A lone lysine stands out among the tyrosines of the binding site on the target, a tetratricopeptide (TPR) repeat protein from Pedobacter cryoconitis. A 92-residue minibinder faces this site with its second and third helices.

Target sequence: MLLFILCRPGLAQYVIKEADARYELLDYRKAIDLYEQAYKKKASLHAVERLAECNTRIEDYKQAESWYAIAVIMPDAAISDHLNYAKALQNNAKYSEAKAEYLKYAYSQEV

Starting binder sequence: GLEALGRILVEQLRQFPVSSSLPELNELKRRVMRRFGDEILRVDAELRAEARARGGEVSEEAFAAAVAQIGQVIQPLVAAYEEMKRRIEAAQ

This is the structural model for those sequences.
């Protein structure tokens, strides 16, 4: 019973709220630490997108690419994740892959 | 090319009537992005045809330049859409 209390989804939500607060303060390295903690407890698209965004802001383009690669394969991926993945690929000089992701973004628009 | 088309598409988004609806704006966005995607494909085909005519493959430099141009054009497209979305939401 104690294990279920310690692993509750609400604990991941509190960590995400603190991470979002650090993100708004431009404290990206602390935000990354908190988002990673939240992701380990419960994987979520929000945590993945924020991790990718924070790593972009600190110019860790390899980490940003890795997190966007996860984001674009999640079932709730946003169309904008393909655009941001393309930018990360471009920043890592993976131009053929970046072109492919730009095309996915352009053609994924829904009416 | 991509830059000229991009300027035309940005202007289409900026001229969208603020009295209209978000579904109509999103339909415009879809058409705008489809035309942009078609131009990317056309540029890619031109690069491949040029390389074939020289008996080779598209150079890394040519790919890098094309991708840089794509990124430079798509950024103001997205910005124009988001600005028009904000204006329509504020008017409703």
């Amino acid at each position: 019973m104690l294990l279920f209390i310690l692993c509750r989804p609400g604990l991941a939500q509190y960590v995400i709220k603190e991470a979002d607060a650090r993100y708004e303060l431009l404290d990206y390295r602390k935000a990354i630490d908190l988002y990673e903690q939240a992701y380990k407890k419960k994987a979520s698209l929000h945590a993945v997108e924020r991790l990718a965004e924070c790593n972009t802001r600190i110019e860790d383009y390899k980490q940003a690419e890795s997190w966007y690669a996860i984001a674009v394969i999640m079932p709730d991926a946003a169309i904008s994740d393909h655009l941001n993945y393309a930018k990360a690929l471009q920043n890592n000089a993976k131009y053929s892959e970046a072109k492919a992701e730009y095309l996915k973004y352009a053609y994924s628009q829904e009416v | 090319g991509l830059e000229a088309l991009g300027r035309i598409l940005v202007e289409q988004l900026r001229q969208f009537p603020v009295s209209s609806s978000l579904p109509e704006l999103n339909e415009l966005k879809r058409r705008v992005m489809r035309r942009f995607g078609d131009e990317i494909l056309r540029v890619d085909a031109e690069l491949r045809a040029e390389a074939r005519a020289r008996g080779g493959e598209v150079s890394e430099e040519a790919f890098a330049a094309a991708v840089a141009q794509i990124g430079q054009v798509i950024q103001p497209l997205v910005a124009a859409y988001e600005e028009m979305k904000r204006r329509i939401e504020a008017a409703q």

All structures and effects on binding described here come from computation, not experiment. Each step mutates the parent, the best binder so far.

The first step, p.Arg30Lys + p.Glu60Tyr + p.Ala64Leu, alters an arginine lying against target Gln109 and Val111 and two residues touching target Tyr95. It ranks far worse than the starting design, which remains the parent. No reliable complex is predicted, perhaps because the larger side chains crowd Tyr95.

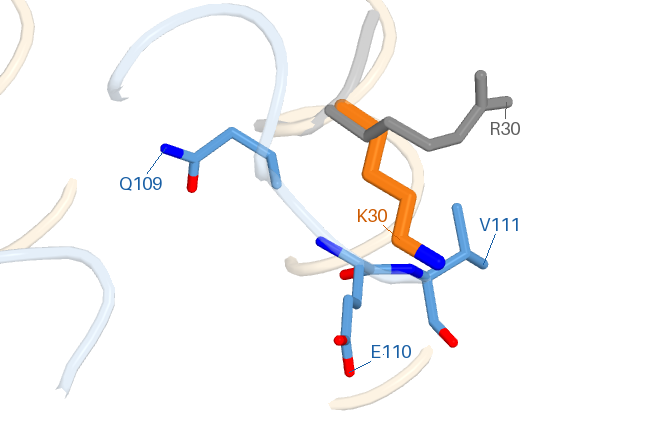
The p.Arg30Lys mutation, overlaid on the parent's pose, with the old side chain gray, the new one orange, and target Gln109, Glu110 and Val111 blue. The close-ups each come from a single predicted structure, whose polar contacts are dashed; the text goes by what most predictions agree on, which may be fewer bonds.

In p.Ile40Leu + p.Asp44Glu + p.Gly71Ala, the original isoleucine contacts target Leu103, the aspartate forms a salt bridge with target Lys99, and the glycine grazes target Tyr102. The combination is computed to be highly unfavorable. The binder cannot be placed with confidence, which suggests that shape matters here even when charge and hydrophobicity are conserved.

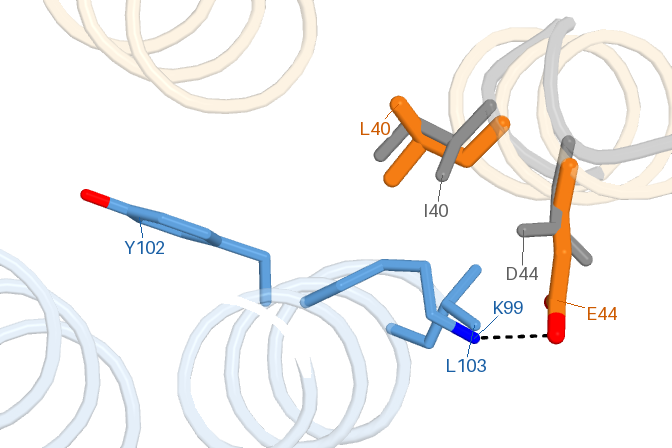
Mutations p.Ile40Leu + p.Asp44Glu beside target Lys99, Tyr102 and Leu103.

Next, p.Pro23Glu + p.Met33Leu + p.Ile40Leu changes a proline without lasting contacts, a methionine spanning target Tyr105, Ala106 and Gln109, and the same isoleucine. By the model, this variant is much less likely to bind. Its position is uncertain; branched leucine may lack methionine's reach.

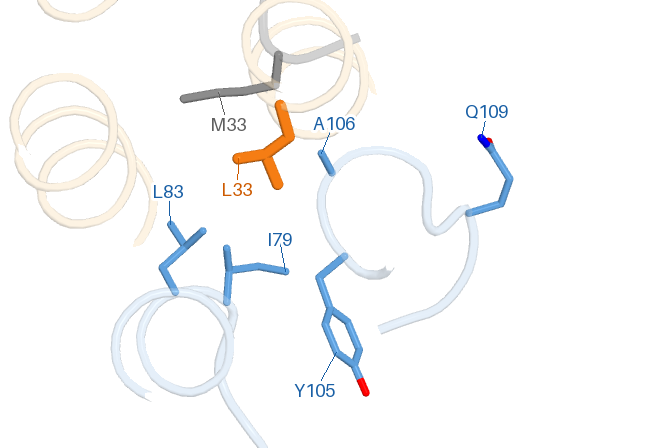
Mutation p.Met33Leu among target Tyr105, Ala106 and Gln109.

Binder Gly37 makes a backbone hydrogen bond to target Tyr107, while binder Ile40 and Leu41 cover target Leu103, with Leu41 also reaching Tyr107. Replacing them through p.Gly37Tyr + p.Ile40Leu + p.Leu41Met ranks far lower and yields no dependable complex. A ring in place of glycine may hold the helices apart, although p.Ile40Leu, now common to three losses, is also suspect.

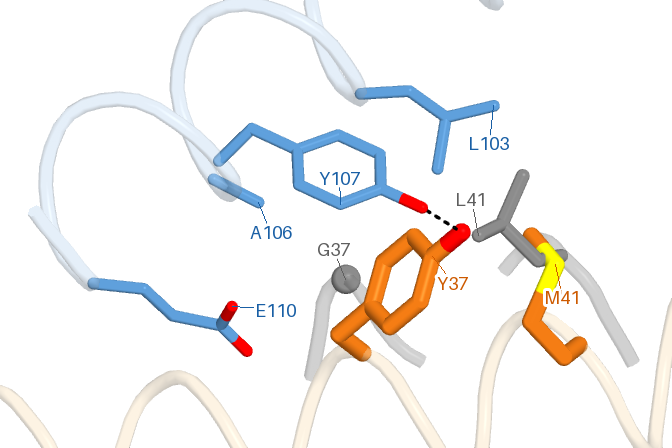
Mutations p.Gly37Tyr + p.Leu41Met near target Leu103, Ala106 and Tyr107.

The step p.Arg30Val + p.Asp38His + p.Ile74Ser replaces the arginine beside target Gln109, an aspartate hydrogen-bonded to target Tyr107, and an isoleucine nestled among target Leu83, Tyr102 and Tyr105. The variant ranks much worse, with no credible binding arrangement. Small, polar serine plausibly leaves that hydrophobic patch uncovered.

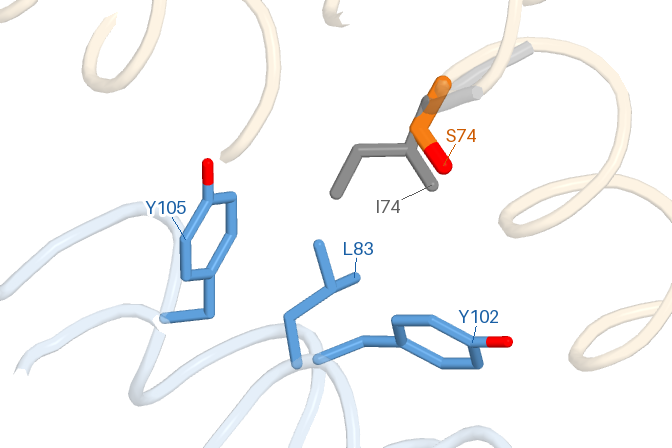
Mutation p.Ile74Ser, overlaid on the parent's pose, with target Leu83, Tyr102 and Tyr105.

With p.Gln15Glu + p.Phe63Glu + p.Val78Ile, the mutations fall on a glutamine outside the interface, a phenylalanine brushing target Tyr95 and Lys99, and a valine against target Tyr105. This design ranks far better and becomes the parent. Binder Glu63 lies against Tyr95 and forms a second salt bridge to Lys99, which binder Ile70 now also touches. Binder Ile78 extends to target Leu83 while keeping Tyr105. Pairing the lysine's positive charge probably helps, as may the larger hydrophobic side chain, but neither effect is isolated.

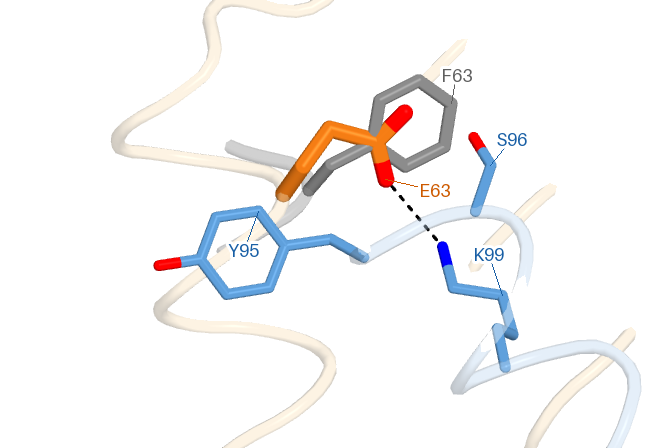
Mutation p.Phe63Glu beside target Tyr95, Ser96 and Lys99.

On this parent, p.Lys29Pro + p.Asp38Arg + p.Ala66Leu alters the hydrogen-bond partners of target Gln109 and Tyr107 and an alanine just reaching target Lys99. The result is computed to be strongly unfavorable. Binder Pro29 loses Gln109, Arg38 keeps only the backbone bond to Tyr107, and Gly37 loses its own. Proline may distort helix 2, and arginine seems a poor substitute for a short hydrogen-bond acceptor.

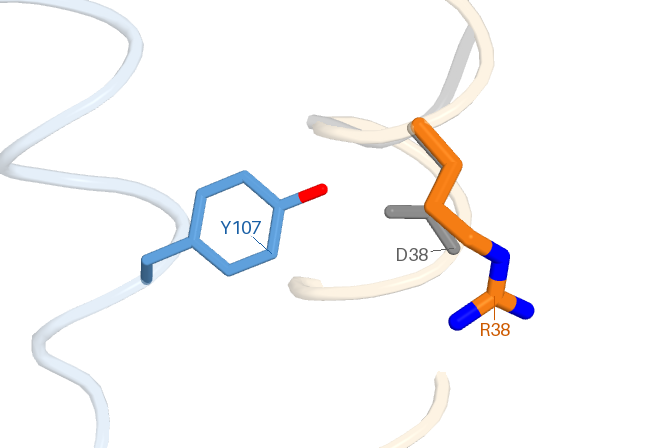
Mutation p.Asp38Arg next to target Tyr107.

None of the residues changed by p.Glu3Leu + p.Ile8Thr + p.Phe16Leu, in helix 1 and the following loop, consistently touches the target. The ranking is essentially unchanged, and the parent stays. The replacements make no lasting contacts either, which probably explains the tolerance.

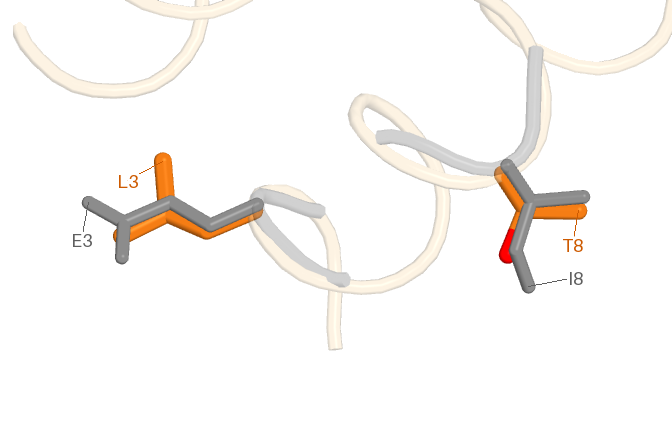
Mutations p.Glu3Leu + p.Ile8Thr, with no target residue near enough to draw.

The combination p.Arg30Gly + p.Asp38Tyr + p.Glu63Gln removes the arginine, now against target Gln109 and Glu110, the aspartate bonded to target Tyr107, and the glutamate paired with target Lys99. It ranks lower. Binder Gln63 trades the salt bridge for a hydrogen bond to target Ser96, Gly30 only skims Gln109, and Tyr107 retains just its backbone bond with binder residue 38. The lost charge pair and hydrogen bonds are likely costs.

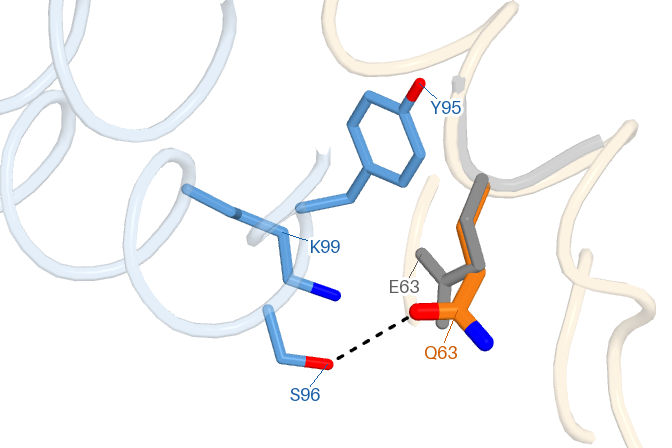
Mutation p.Glu63Gln with target Tyr95, Ser96 and Lys99.

Along helix 2, p.Asn26Asp + p.Lys29Phe + p.Arg34His changes an asparagine with no steady partner, the lysine bonded to target Gln109, and an arginine grazing target Ala106 and Tyr107. The model finds binding far less likely. Binder Phe29 rests on Gln109 without the hydrogen bond, while His34 meets Tyr107 and hydrogen-bonds to target Glu110. These contacts do not explain so large a drop.

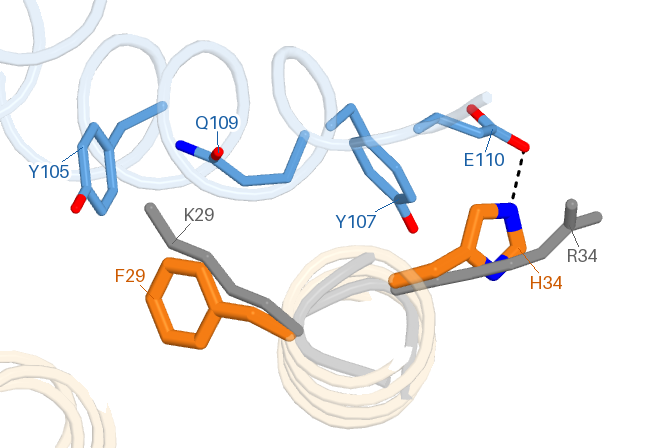
Mutations p.Lys29Phe + p.Arg34His near target Tyr105, Tyr107, Gln109 and Glu110.

In helix 3, p.Glu63Leu + p.Val67Arg + p.Ile70Val replaces the salt-bridging glutamate, a valine surrounded by target Gln90, Tyr95, Lys99 and Tyr102, and an isoleucine touching the latter two. The variant ranks far worse, and its placement is unreliable. Arginine probably fits the valine's space badly, and it brings positive charge toward Lys99 just as an acid is removed.

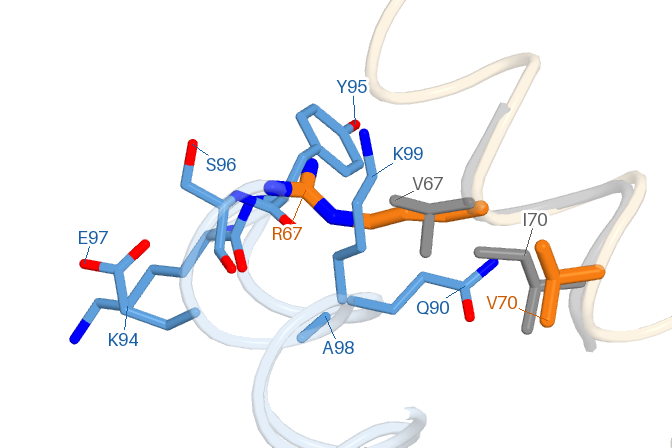
Mutations p.Val67Arg + p.Ile70Val, overlaid on the parent's pose, with target Gln90, Tyr95 and Lys99.

The step p.Leu41Val + p.Glu63Tyr + p.Ile74Tyr involves the leucine on target Leu103 and Tyr107, the same glutamate, and the isoleucine beside target Tyr102 and Tyr105. It is computed to be very unfavorable, and no convincing complex emerges. Valine may be too short and binder Tyr74 too bulky, while Tyr63 cannot supply the negative charge.

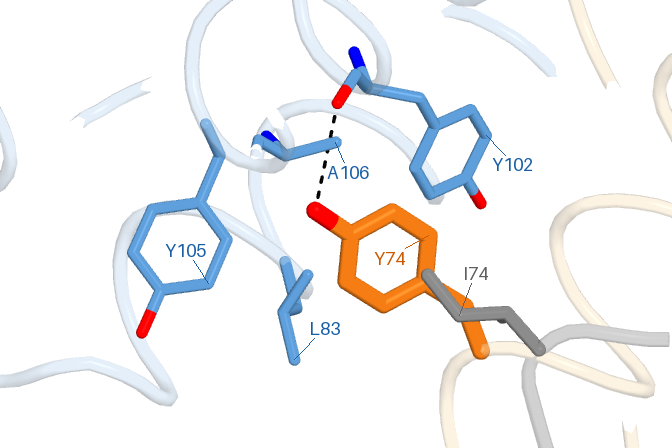
Mutation p.Ile74Tyr among target Leu83, Tyr102 and Tyr105.

Binder Arg34 lightly touches target Tyr107, binder Asp38 hydrogen-bonds to it, and binder Asp44 pairs with target Lys99. With p.Arg34Thr + p.Asp38Gln + p.Asp44Val, the design ranks much lower. The model settles on no clear arrangement, possibly because two polar attachments of helix 2 are disturbed together.

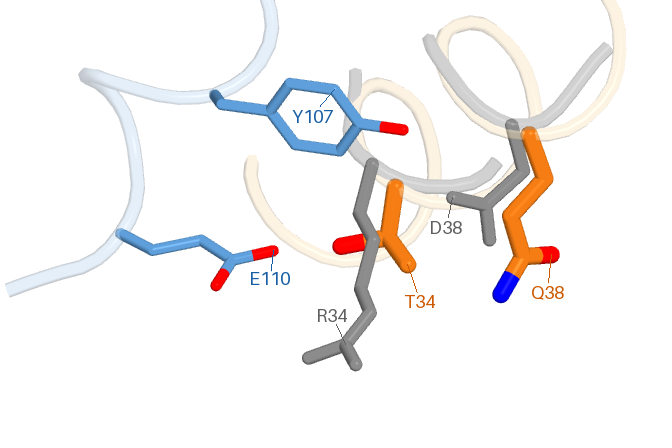
Mutations p.Arg34Thr + p.Asp38Gln, overlaid on the parent's pose, near target Tyr107 and Glu110.

Next, p.Arg30Ala + p.Ala66Leu + p.Pro76Ser changes the arginine on target Gln109 and Glu110, the alanine near target Lys99, and a helix 3 proline without lasting contacts. The variant ranks higher and becomes the parent. Binder Ala30 and Leu66 make only glancing contacts, and binder Glu27 now meets target Val111. Binder Glu63 keeps its salt bridge, although some packing on target Tyr95 and Lys99 is lost. The contacts offer no clear explanation; removing proline may steady the helix.

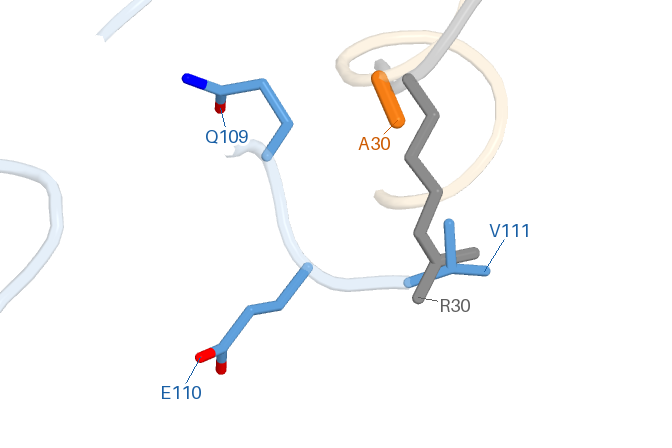
Mutation p.Arg30Ala beside target Gln109, Glu110 and Val111.

The mutations p.Ala30Ile + p.Ile40Asp + p.Leu66Val affect those two glancing residues and the isoleucine on target Leu103. By the model, binding becomes much less likely. Binder Ile30 contacts target Gln109, and binder Asp40 gains a salt bridge to target Lys99, but Val66 loses contact and Asp38 loses its backbone bond to target Tyr107. Holding a charge against hydrophobic Leu103 may cost more than the bridge returns.

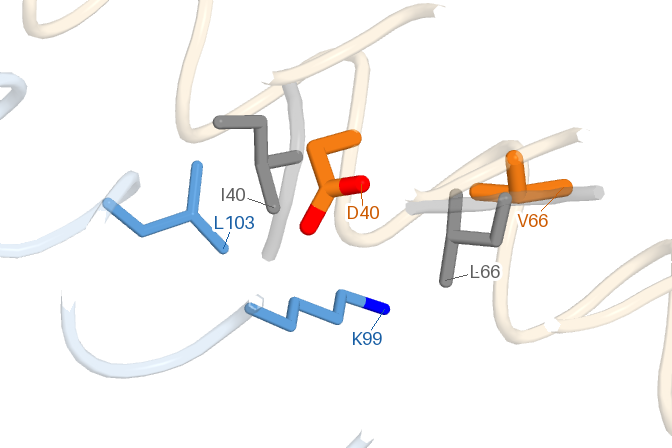
Mutations p.Ile40Asp + p.Leu66Val with target Lys99 and Leu103.

In p.Lys29Asn + p.Asp44Val + p.Glu63Tyr, a lysine now only brushing target Tyr105 and Gln109 changes along with both acids paired to target Lys99. The design ranks far worse. Binder Asn29 skims Gln109, Val44 still rests against Lys99, and Tyr63 hardly reaches it. The loss of both salt bridges is the likeliest cause.

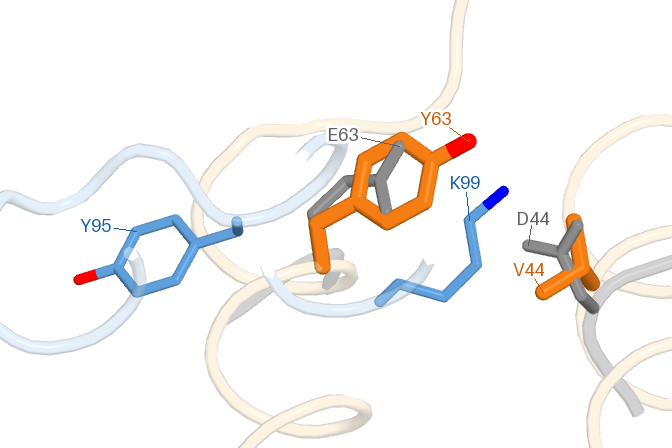
Mutations p.Asp44Val + p.Glu63Tyr near target Tyr95 and Lys99.

The best design overall carries p.Gln15Glu + p.Arg30Ala + p.Phe63Glu + p.Ala66Leu + p.Pro76Ser + p.Val78Ile. It ranks far better than the start, and its interface is predicted with confidence.

Final binder sequence: GLEALGRILVEQLREFPVSSSLPELNELKARVMRRFGDEILRVDAELRAEARARGGEVSEEAEAALVAQIGQVIQSLIAAYEEMKRRIEAAQ

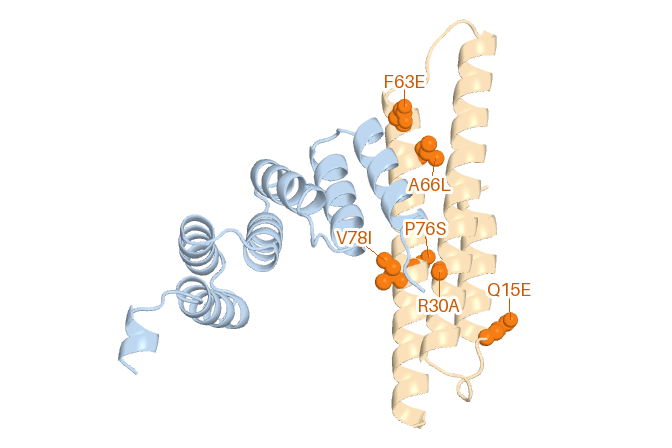
The final complex, with the target pale blue, the binder pale orange, and side chains that differ from the start as orange spheres.

The predictions favor a binder that meets target Lys99 with two acids, Asp44 and Glu63, and covers the neighboring surface with closely fitting hydrophobic side chains. Binder Ile40 and Leu41 sit on target Leu103, while binder Met33, Val67, Ile70, Ile74 and Ile78 together cover target Tyr95, Tyr102 and Tyr105. At target Tyr107, the model prefers the hydrogen bonds of the binder's small Gly37 and short, acidic Asp38. Alanine suffices at binder position 30.

Because every step combines mutations, each preference remains an inference. The predictions argue against removing either acid near Lys99, placing charge at binder positions 40 or 67, putting an aromatic ring at 37 or 74, shrinking 74 to a polar residue, or introducing proline at 29. Even the conservative leucine at position 40 appears only in designs that rank far worse.